# Recognizing a helical face of a Treponema hemerythrin family protein

This site on a hemerythrin family protein from Treponema presents lysines, an aspartate, tyrosines and aliphatic side chains along neighboring helices. A binder, here a 78-residue minibinder, must cover this mixed surface while compensating polar groups for the water they lose.

Target sequence: MSEIKGFEWEDSLSVGYNTIDLHHKKLLTIMGQFKDLFDLPQEEYKLKIGKILKNLSDYTYYHFEEEEKVMKEYGYPYLKEHAEIHKSFIKKIREAIVPLASGNIETGLQFYDFLGRWLVEHIAGADHDWAEYIHKEHPEAQF

Starting binder: QNNMTREERLEKLKELAEDFLEDDNPYIDEEYYIEHYEELFDWFYIILKMNDLDYEYEDIREVFDKVFEKFLEKKRRQ

The two are predicted to dock like this:
Amino acid sequence: MSEIKGFEWEDSLSVGYNTIDLHHKKLLTIMGQFKDLFDLPQEEYKLKIGKILKNLSDYTYYHFEEEEKVMKEYGYPYLKEHAEIHKSFIKKIREAIVPLASGNIETGLQFYDFLGRWLVEHIAGADHDWAEYIHKEHPEAQF
Amino acid sequence: QNNMTREERLEKLKELAEDFLEDDNPYIDEEYYIEHYEELFDWFYIILKMNDLDYEYEDIREVFDKVFEKFLEKKRRQ
Repeated sequence: MSEIKGFEWEDSLSVGYNTIDLHHKKLLTIMGQFKDLFDLPQEEYKLKIGKILKNLSDYTYYHFEEEEKVMKEYGYPYLKEHAEIHKSFIKKIREAIVPLASGNIETGLQFYDFLGRWLVEHIAGADHDWAEYIHKEHPEAQF
Repeated sequence: QNNMTREERLEKLKELAEDFLEDDNPYIDEEYYIEHYEELFDWFYIILKMNDLDYEYEDIREVFDKVFEKFLEKKRRQ
């Protein structure tokens, strides 16, 4: 078995809204692509790590914008606090690209583990908070 | 590798820029990429330097700009 932890979709991660669940699945797919880099020779890894982190940053930005739109549309009271968490995470991804491109695979593995744990914990926690609010206050909502 | 002409080196640089900018996110419009152009260029430049790809800054900027323009045209058509 691989010693590198995978971050796979589980039904318990579902927030009950199809569009957002699809975004979360795509983020975990990009994490799988990140994981695959660790099987590569160091030289090839160094050329590819930047693109994976760019793709993660871009898709995370898109996904967070869409999440925040639904929170705003349905009046989630803690949108501002949630958006600050989102902004902080994107900043961490973007700030990591230069150090990781100049580093070794082990440094990349440490950041991969951080990102994967953060994503799963955020989806299971804070994302369920806004989703539970919308389910309760707007039971007819669909997206 | 040691025998590459300037034309061959610039064609490889173009391929690297194309791969870096490959559109995996069709839902993101061109305004996002225009807003982040300088960050994307700095990113690409540093990745090249960290991998010992010895291109002149002016060549990197010129090739990246041409590839970026084509990338934006593709985004507009989505």

All structures and binding outcomes are computed rather than measured. Each mutant is made from, and compared with, the parent sequence, meaning the best binder so far.

## D19N+L21K+N25Y

In binder helix 1, D19 forms a salt bridge with target K51 and L21 grazes target K54; in the following loop, N25 rests on target Y59. With all three mutated, the predicted outcome for binding is a decline. No reliable pose emerges, so contacts cannot explain the loss. The parent sequence stays.

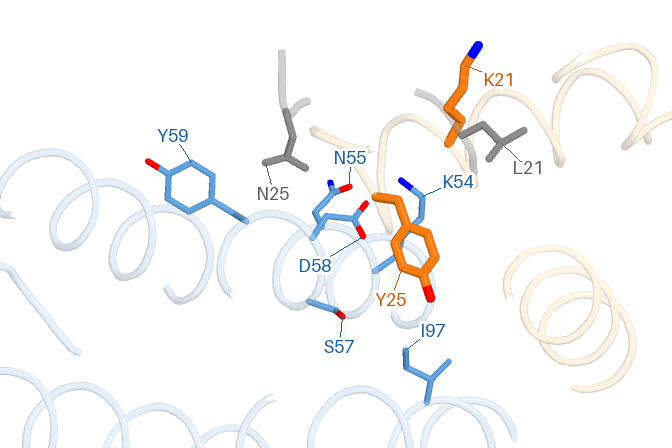
N25Y and L21K overlaid on the parent pose near target K54 and Y59, with old side chains gray, new ones orange and target residues blue. Here and below, any dashes link polar atoms that lie close in one sampled model; the discussion ignores those that don't recur across predictions.

## Y27E

Binder loop residue Y27 lies against target Y62. Introducing Y27E greatly raises predicted affinity. Glutamate keeps that contact and forms a salt bridge with target K26, which also gains hydrogen bonds from binder D24 and N25. Binder D24 additionally pairs with target K51. Charge complementarity probably anchors the loop, and this mutant becomes the parent sequence.

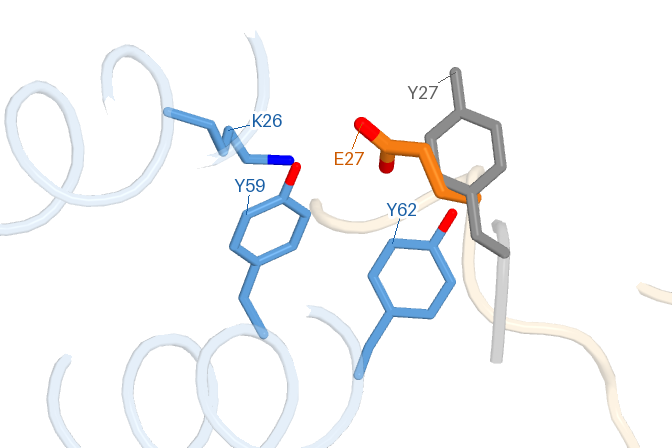
Y27E beside target K26, Y59 and Y62.

## W43M

W43, in binder helix 2, contacts target L53, K54, S57 and I97. With W43M, modelled binding moves in neither direction. Methionine retains target K54 and I97, suggesting that the full ring is dispensable. The parent sequence keeps tryptophan.

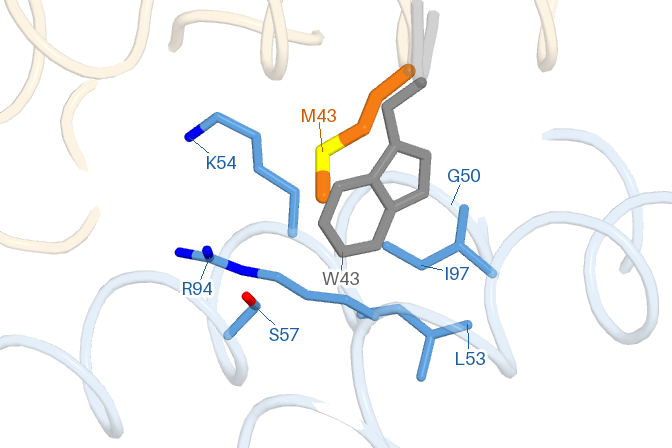
W43M among target L53, K54, S57 and I97.

## D24Q

Binder loop residue D24, which pairs with target K51 and hydrogen-bonds to target N55 and K26, becomes glutamine. The computed outcome is essentially no change. Of these links, only the backbone hydrogen bond with K26 survives, so the aspartate's side-chain contacts seem to add little. The mutation is not retained.

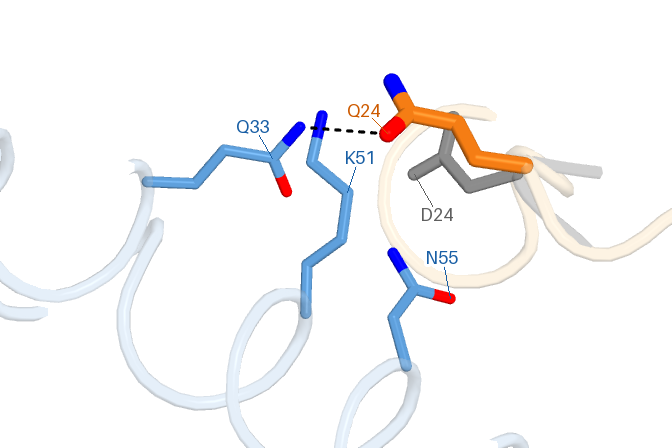
D24Q near target K51 and N55.

## I28M

I28, in the binder loop, sits against target D58 and Y62. Introducing I28M lowers predicted affinity. Methionine touches only Y62, so the branched isoleucine probably fills this space better, and it stays.

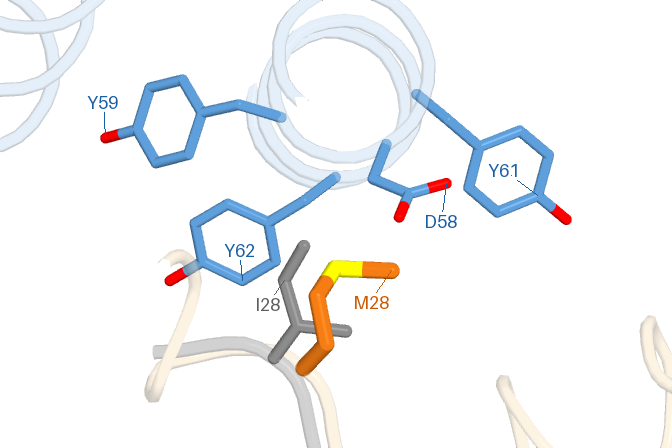
I28M beside target D58 and Y62.

## F20P

F20, in binder helix 1, leans on target K54. Under F20P, expected binding moves downward. Proline touches target K51 and has a backbone hydrogen bond with K54, but helix 2 contacts shift, and binder Y32 loses its hydrogen bond to target R94. Proline's constrained backbone may disturb how the binder sits. Phenylalanine is kept.

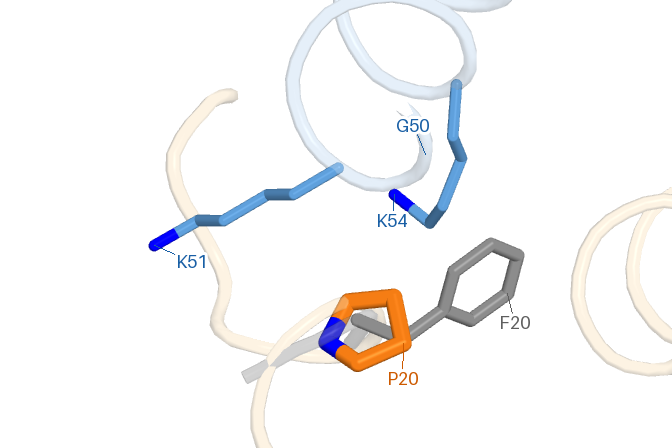
F20P near target G50, K51 and K54.

## N25F

Binder loop residue N25 hydrogen-bonds to target K26 and the target N55 backbone, and touches target Y59. It is changed to phenylalanine, and the predicted outcome is an improvement. The ring contacts target K26, I30, N55, D58 and Y59, likely burying enough surface to outweigh the lost hydrogen bonds. N25F joins the parent sequence.

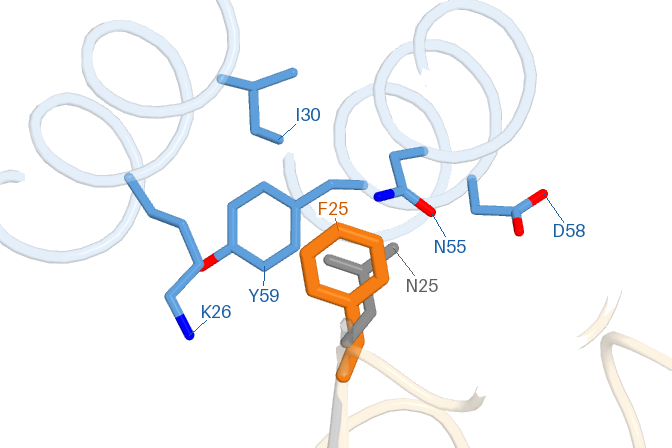
N25F among target K26, I30, N55, D58 and Y59.

## F20L

Binder F20 now has a backbone hydrogen bond with target K51 besides touching target K54. Introducing F20L leaves predicted affinity about level. Leucine preserves both contacts and adds a backbone bond with K54, so an aromatic ring appears unnecessary. The parent sequence stands.

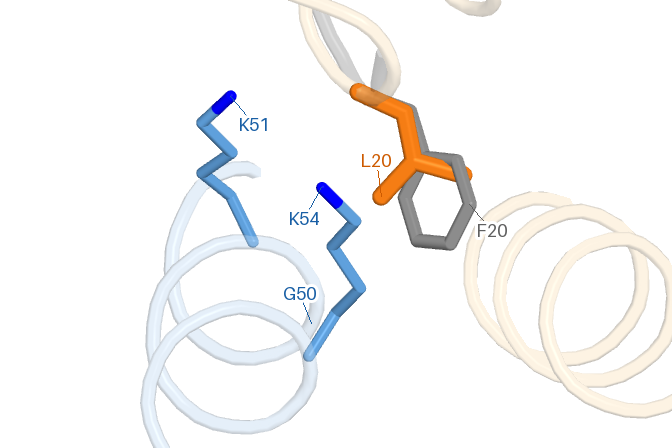
F20L near target G50, K51 and K54.

## D19E+E39D+L40F

Binder D19 now only brushes target K51. In binder helix 2, E39 rests against target R94 in a salt bridge, and L40 touches target K54. For the triple mutant, computed binding turns sharply downward. E19 has a backbone hydrogen bond with target K51, D39 keeps the bridge but loses the packing, and F40 contacts target K54 and D58. These modest changes do not explain the drop or single out a mutation. None is kept.

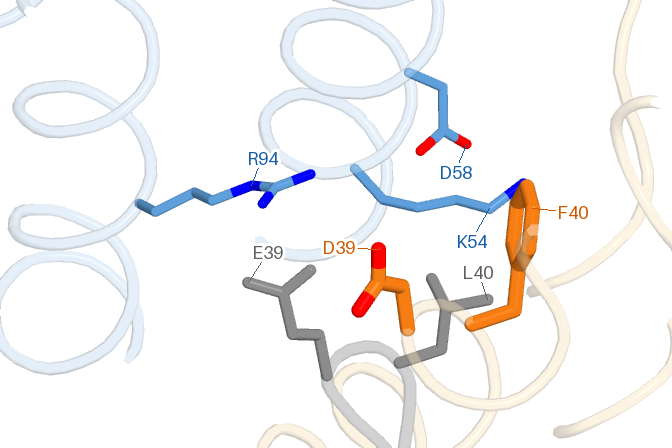
L40F and E39D with target K54, D58 and R94.

## N51K

N51, in binder helix 2, touches target K46 and L47 and hydrogen-bonds to the K46 backbone. It becomes lysine, and the modelled outcome is a decline. Only the L47 contact remains, and binder M50 also loses its backbone bond with target K46. The short, neutral amide probably suits this spot better than a long cation, and is retained.

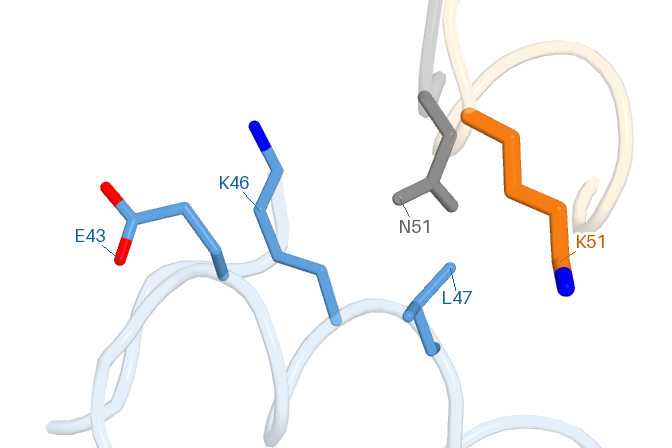
Binder N51K beside target E43, K46 and L47.

## D24E

Binder D24 pairs with target K51 and hydrogen-bonds to target N55. Introducing D24E roughly maintains expected affinity. Glutamate touches both residues without either polar bond, again suggesting that those bonds matter little. Aspartate stays.

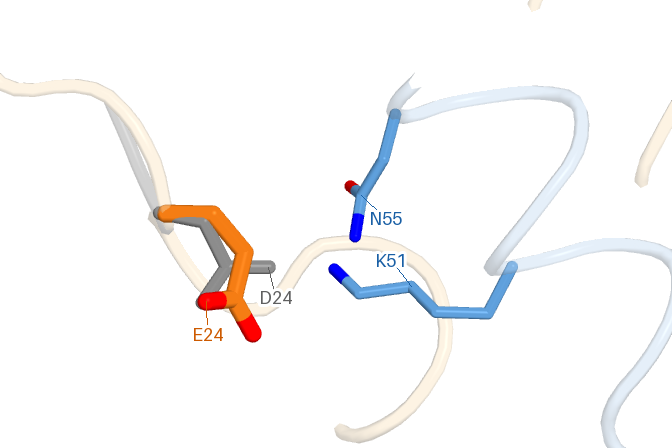
D24E beside target K51 and N55.

## F20K+D24T+E27R

Binder F20 contacts target K51 and K54, while binder D24 and E27 form salt bridges with target K51 and K26, respectively. With all three replaced, predicted binding falls steeply. The model cannot place the binder reliably. Added positive charge facing several lysines plausibly causes repulsion, though no mutation is isolated. The mutant is dropped.

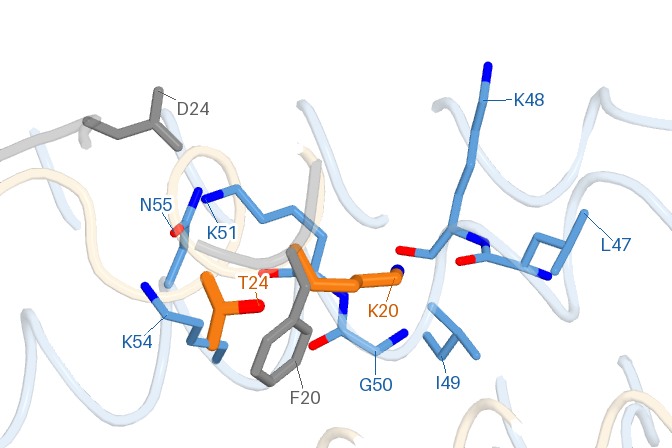
D24T and F20K overlaid on the parent pose near target K51, K54 and N55.

## L21Y

L21, in binder helix 1, skims target K51 and K54. It is changed to tyrosine, and the computed outcome is a decline. Tyrosine settles against K54, while binder D24 loses its bonds to target K51 and N55, and binder F25 leaves target D58. The loop may be displaced, although losing the D24 bonds is tolerated in other mutants. Leucine remains.

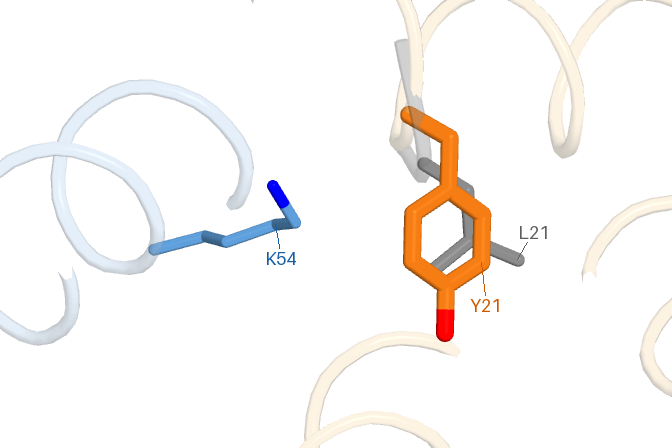
L21Y beside target K54.

## D24E+E27L+I47V

Binder D24 and E27 pair with target K51 and K26, and I47, in binder helix 2, covers target G50. Introducing the three mutations greatly lowers predicted affinity, leaving no dependable pose. Since D24E alone is tolerated, the likelier causes are the lost charge at 27, the smaller side chain at 47, or the combination. The parent sequence is unchanged.

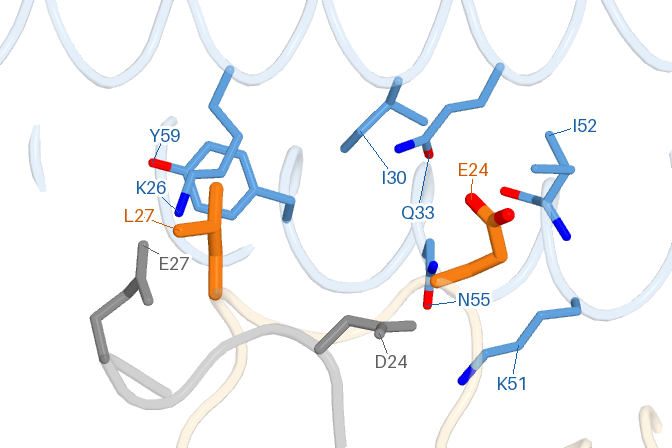
E27L and D24E overlaid on the parent pose near target K26, K51, N55 and Y59.

## L21F

Binder L21 makes only glancing contact with target K51 and K54. With L21F, modelled binding holds about steady. Phenylalanine finds no lasting target contact, so the tyrosine penalty may reflect its hydroxyl or placement rather than ring size. The mutation is not carried forward.

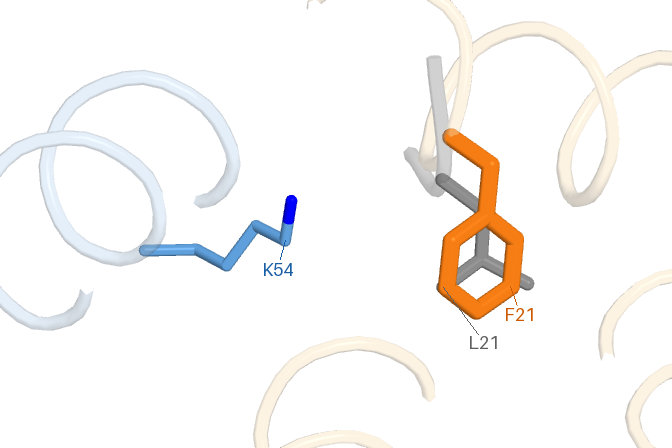
L21F with target K54.

## Y33W

Y33, in binder helix 2, now scarcely reaches target K54 and D58. It becomes tryptophan, and the predicted outcome is a decline. The larger ring presses on D58, and binder D24 exchanges its bonds to target K51 and N55 for a backbone bond with target K26. Bulk may shift the loop, but the contacts give no clear cause. Tyrosine stays.

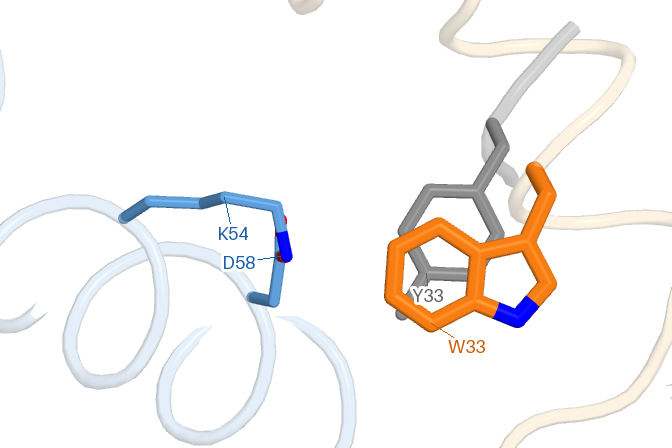
Y33W beside target K54 and D58.

## M50A

M50, in binder helix 2, touches target A101 and has a backbone hydrogen bond with target K46. Introducing M50A raises computed affinity. Alanine preserves both contacts, perhaps without the cost of ordering a long, flexible side chain. M50A enters the parent sequence.

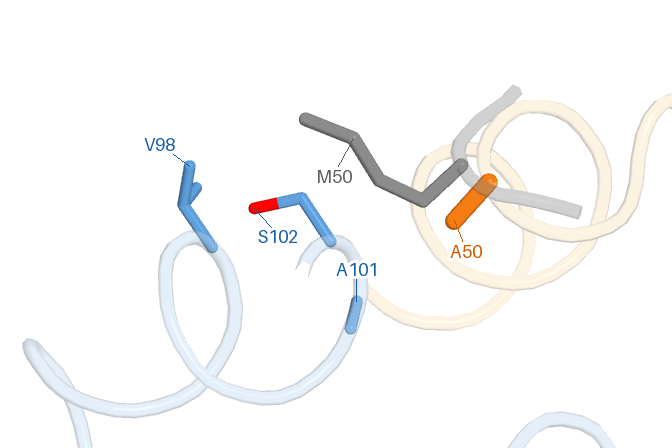
M50A near target V98, A101 and S102.

## E35S+L40Y+Y57E

Binder L40 rests on target K54, whereas E35 in binder helix 2 and Y57 in binder helix 3 have no persistent target contact. For this mutant, the predicted direction of binding is upward. Y40 contacts target K54 and D58 and hydrogen-bonds to D58, while binder S35 and E57 remain unengaged. That bond, unavailable to phenylalanine, may contribute, but no mutant isolates it. All three mutations are kept.

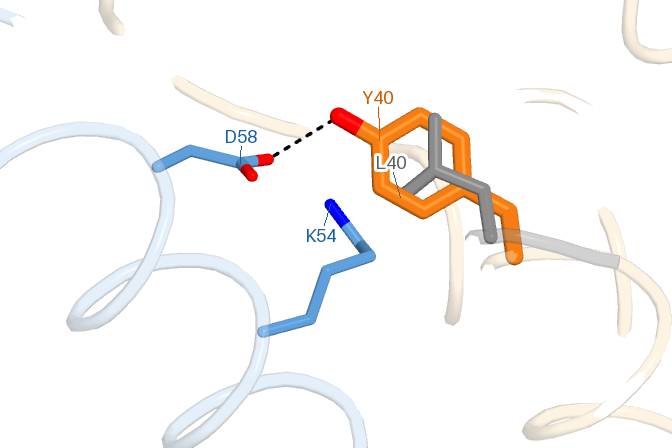
L40Y beside target K54 and D58.

## N25F+Y27E+E35S+L40Y+M50A+Y57E

The best design carries these six mutations. Its interface is modelled with confidence, and it is predicted to bind far better than the starting binder.

Final binder: QNNMTREERLEKLKELAEDFLEDDFPEIDEEYYISHYEEYFDWFYIILKANDLDYEEEDIREVFDKVFEKFLEKKRRQ

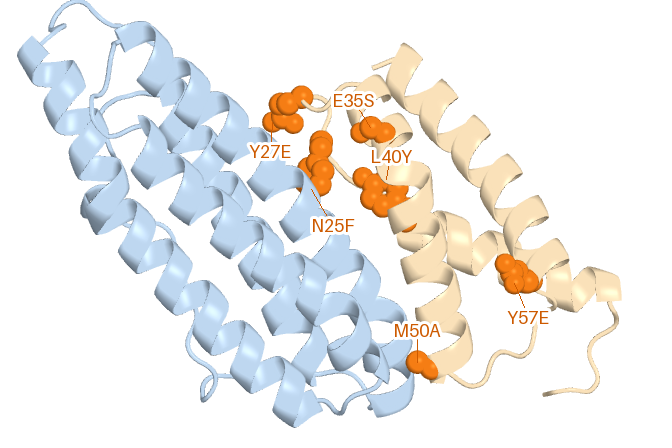
The final complex, with the target pale blue, the binder pale orange and the mutated side chains as orange spheres.

## What the site asks of a binder

In the binder loop, the predictions favor an acid at 27 facing target K26, phenylalanine at 25 against target I30 and Y59, and branched isoleucine at 28 over target D58 and Y62. In helix 2 they favor a small residue at 50 and asparagine at 51, both bonded to target K46. Tyrosine at 40 is supported only as part of a combination. Binder Y32 also hydrogen-bonds to target D58 and R94, though it is never varied.

The predictions tolerate leucine at 20, phenylalanine at 21, glutamine or glutamate at 24, and methionine at 43. They disfavor proline at 20, tyrosine at 21, methionine at 28, tryptophan at 33 and lysine at 51, as well as combinations that remove the acid at 27 or bring positive charge toward the target's lysines.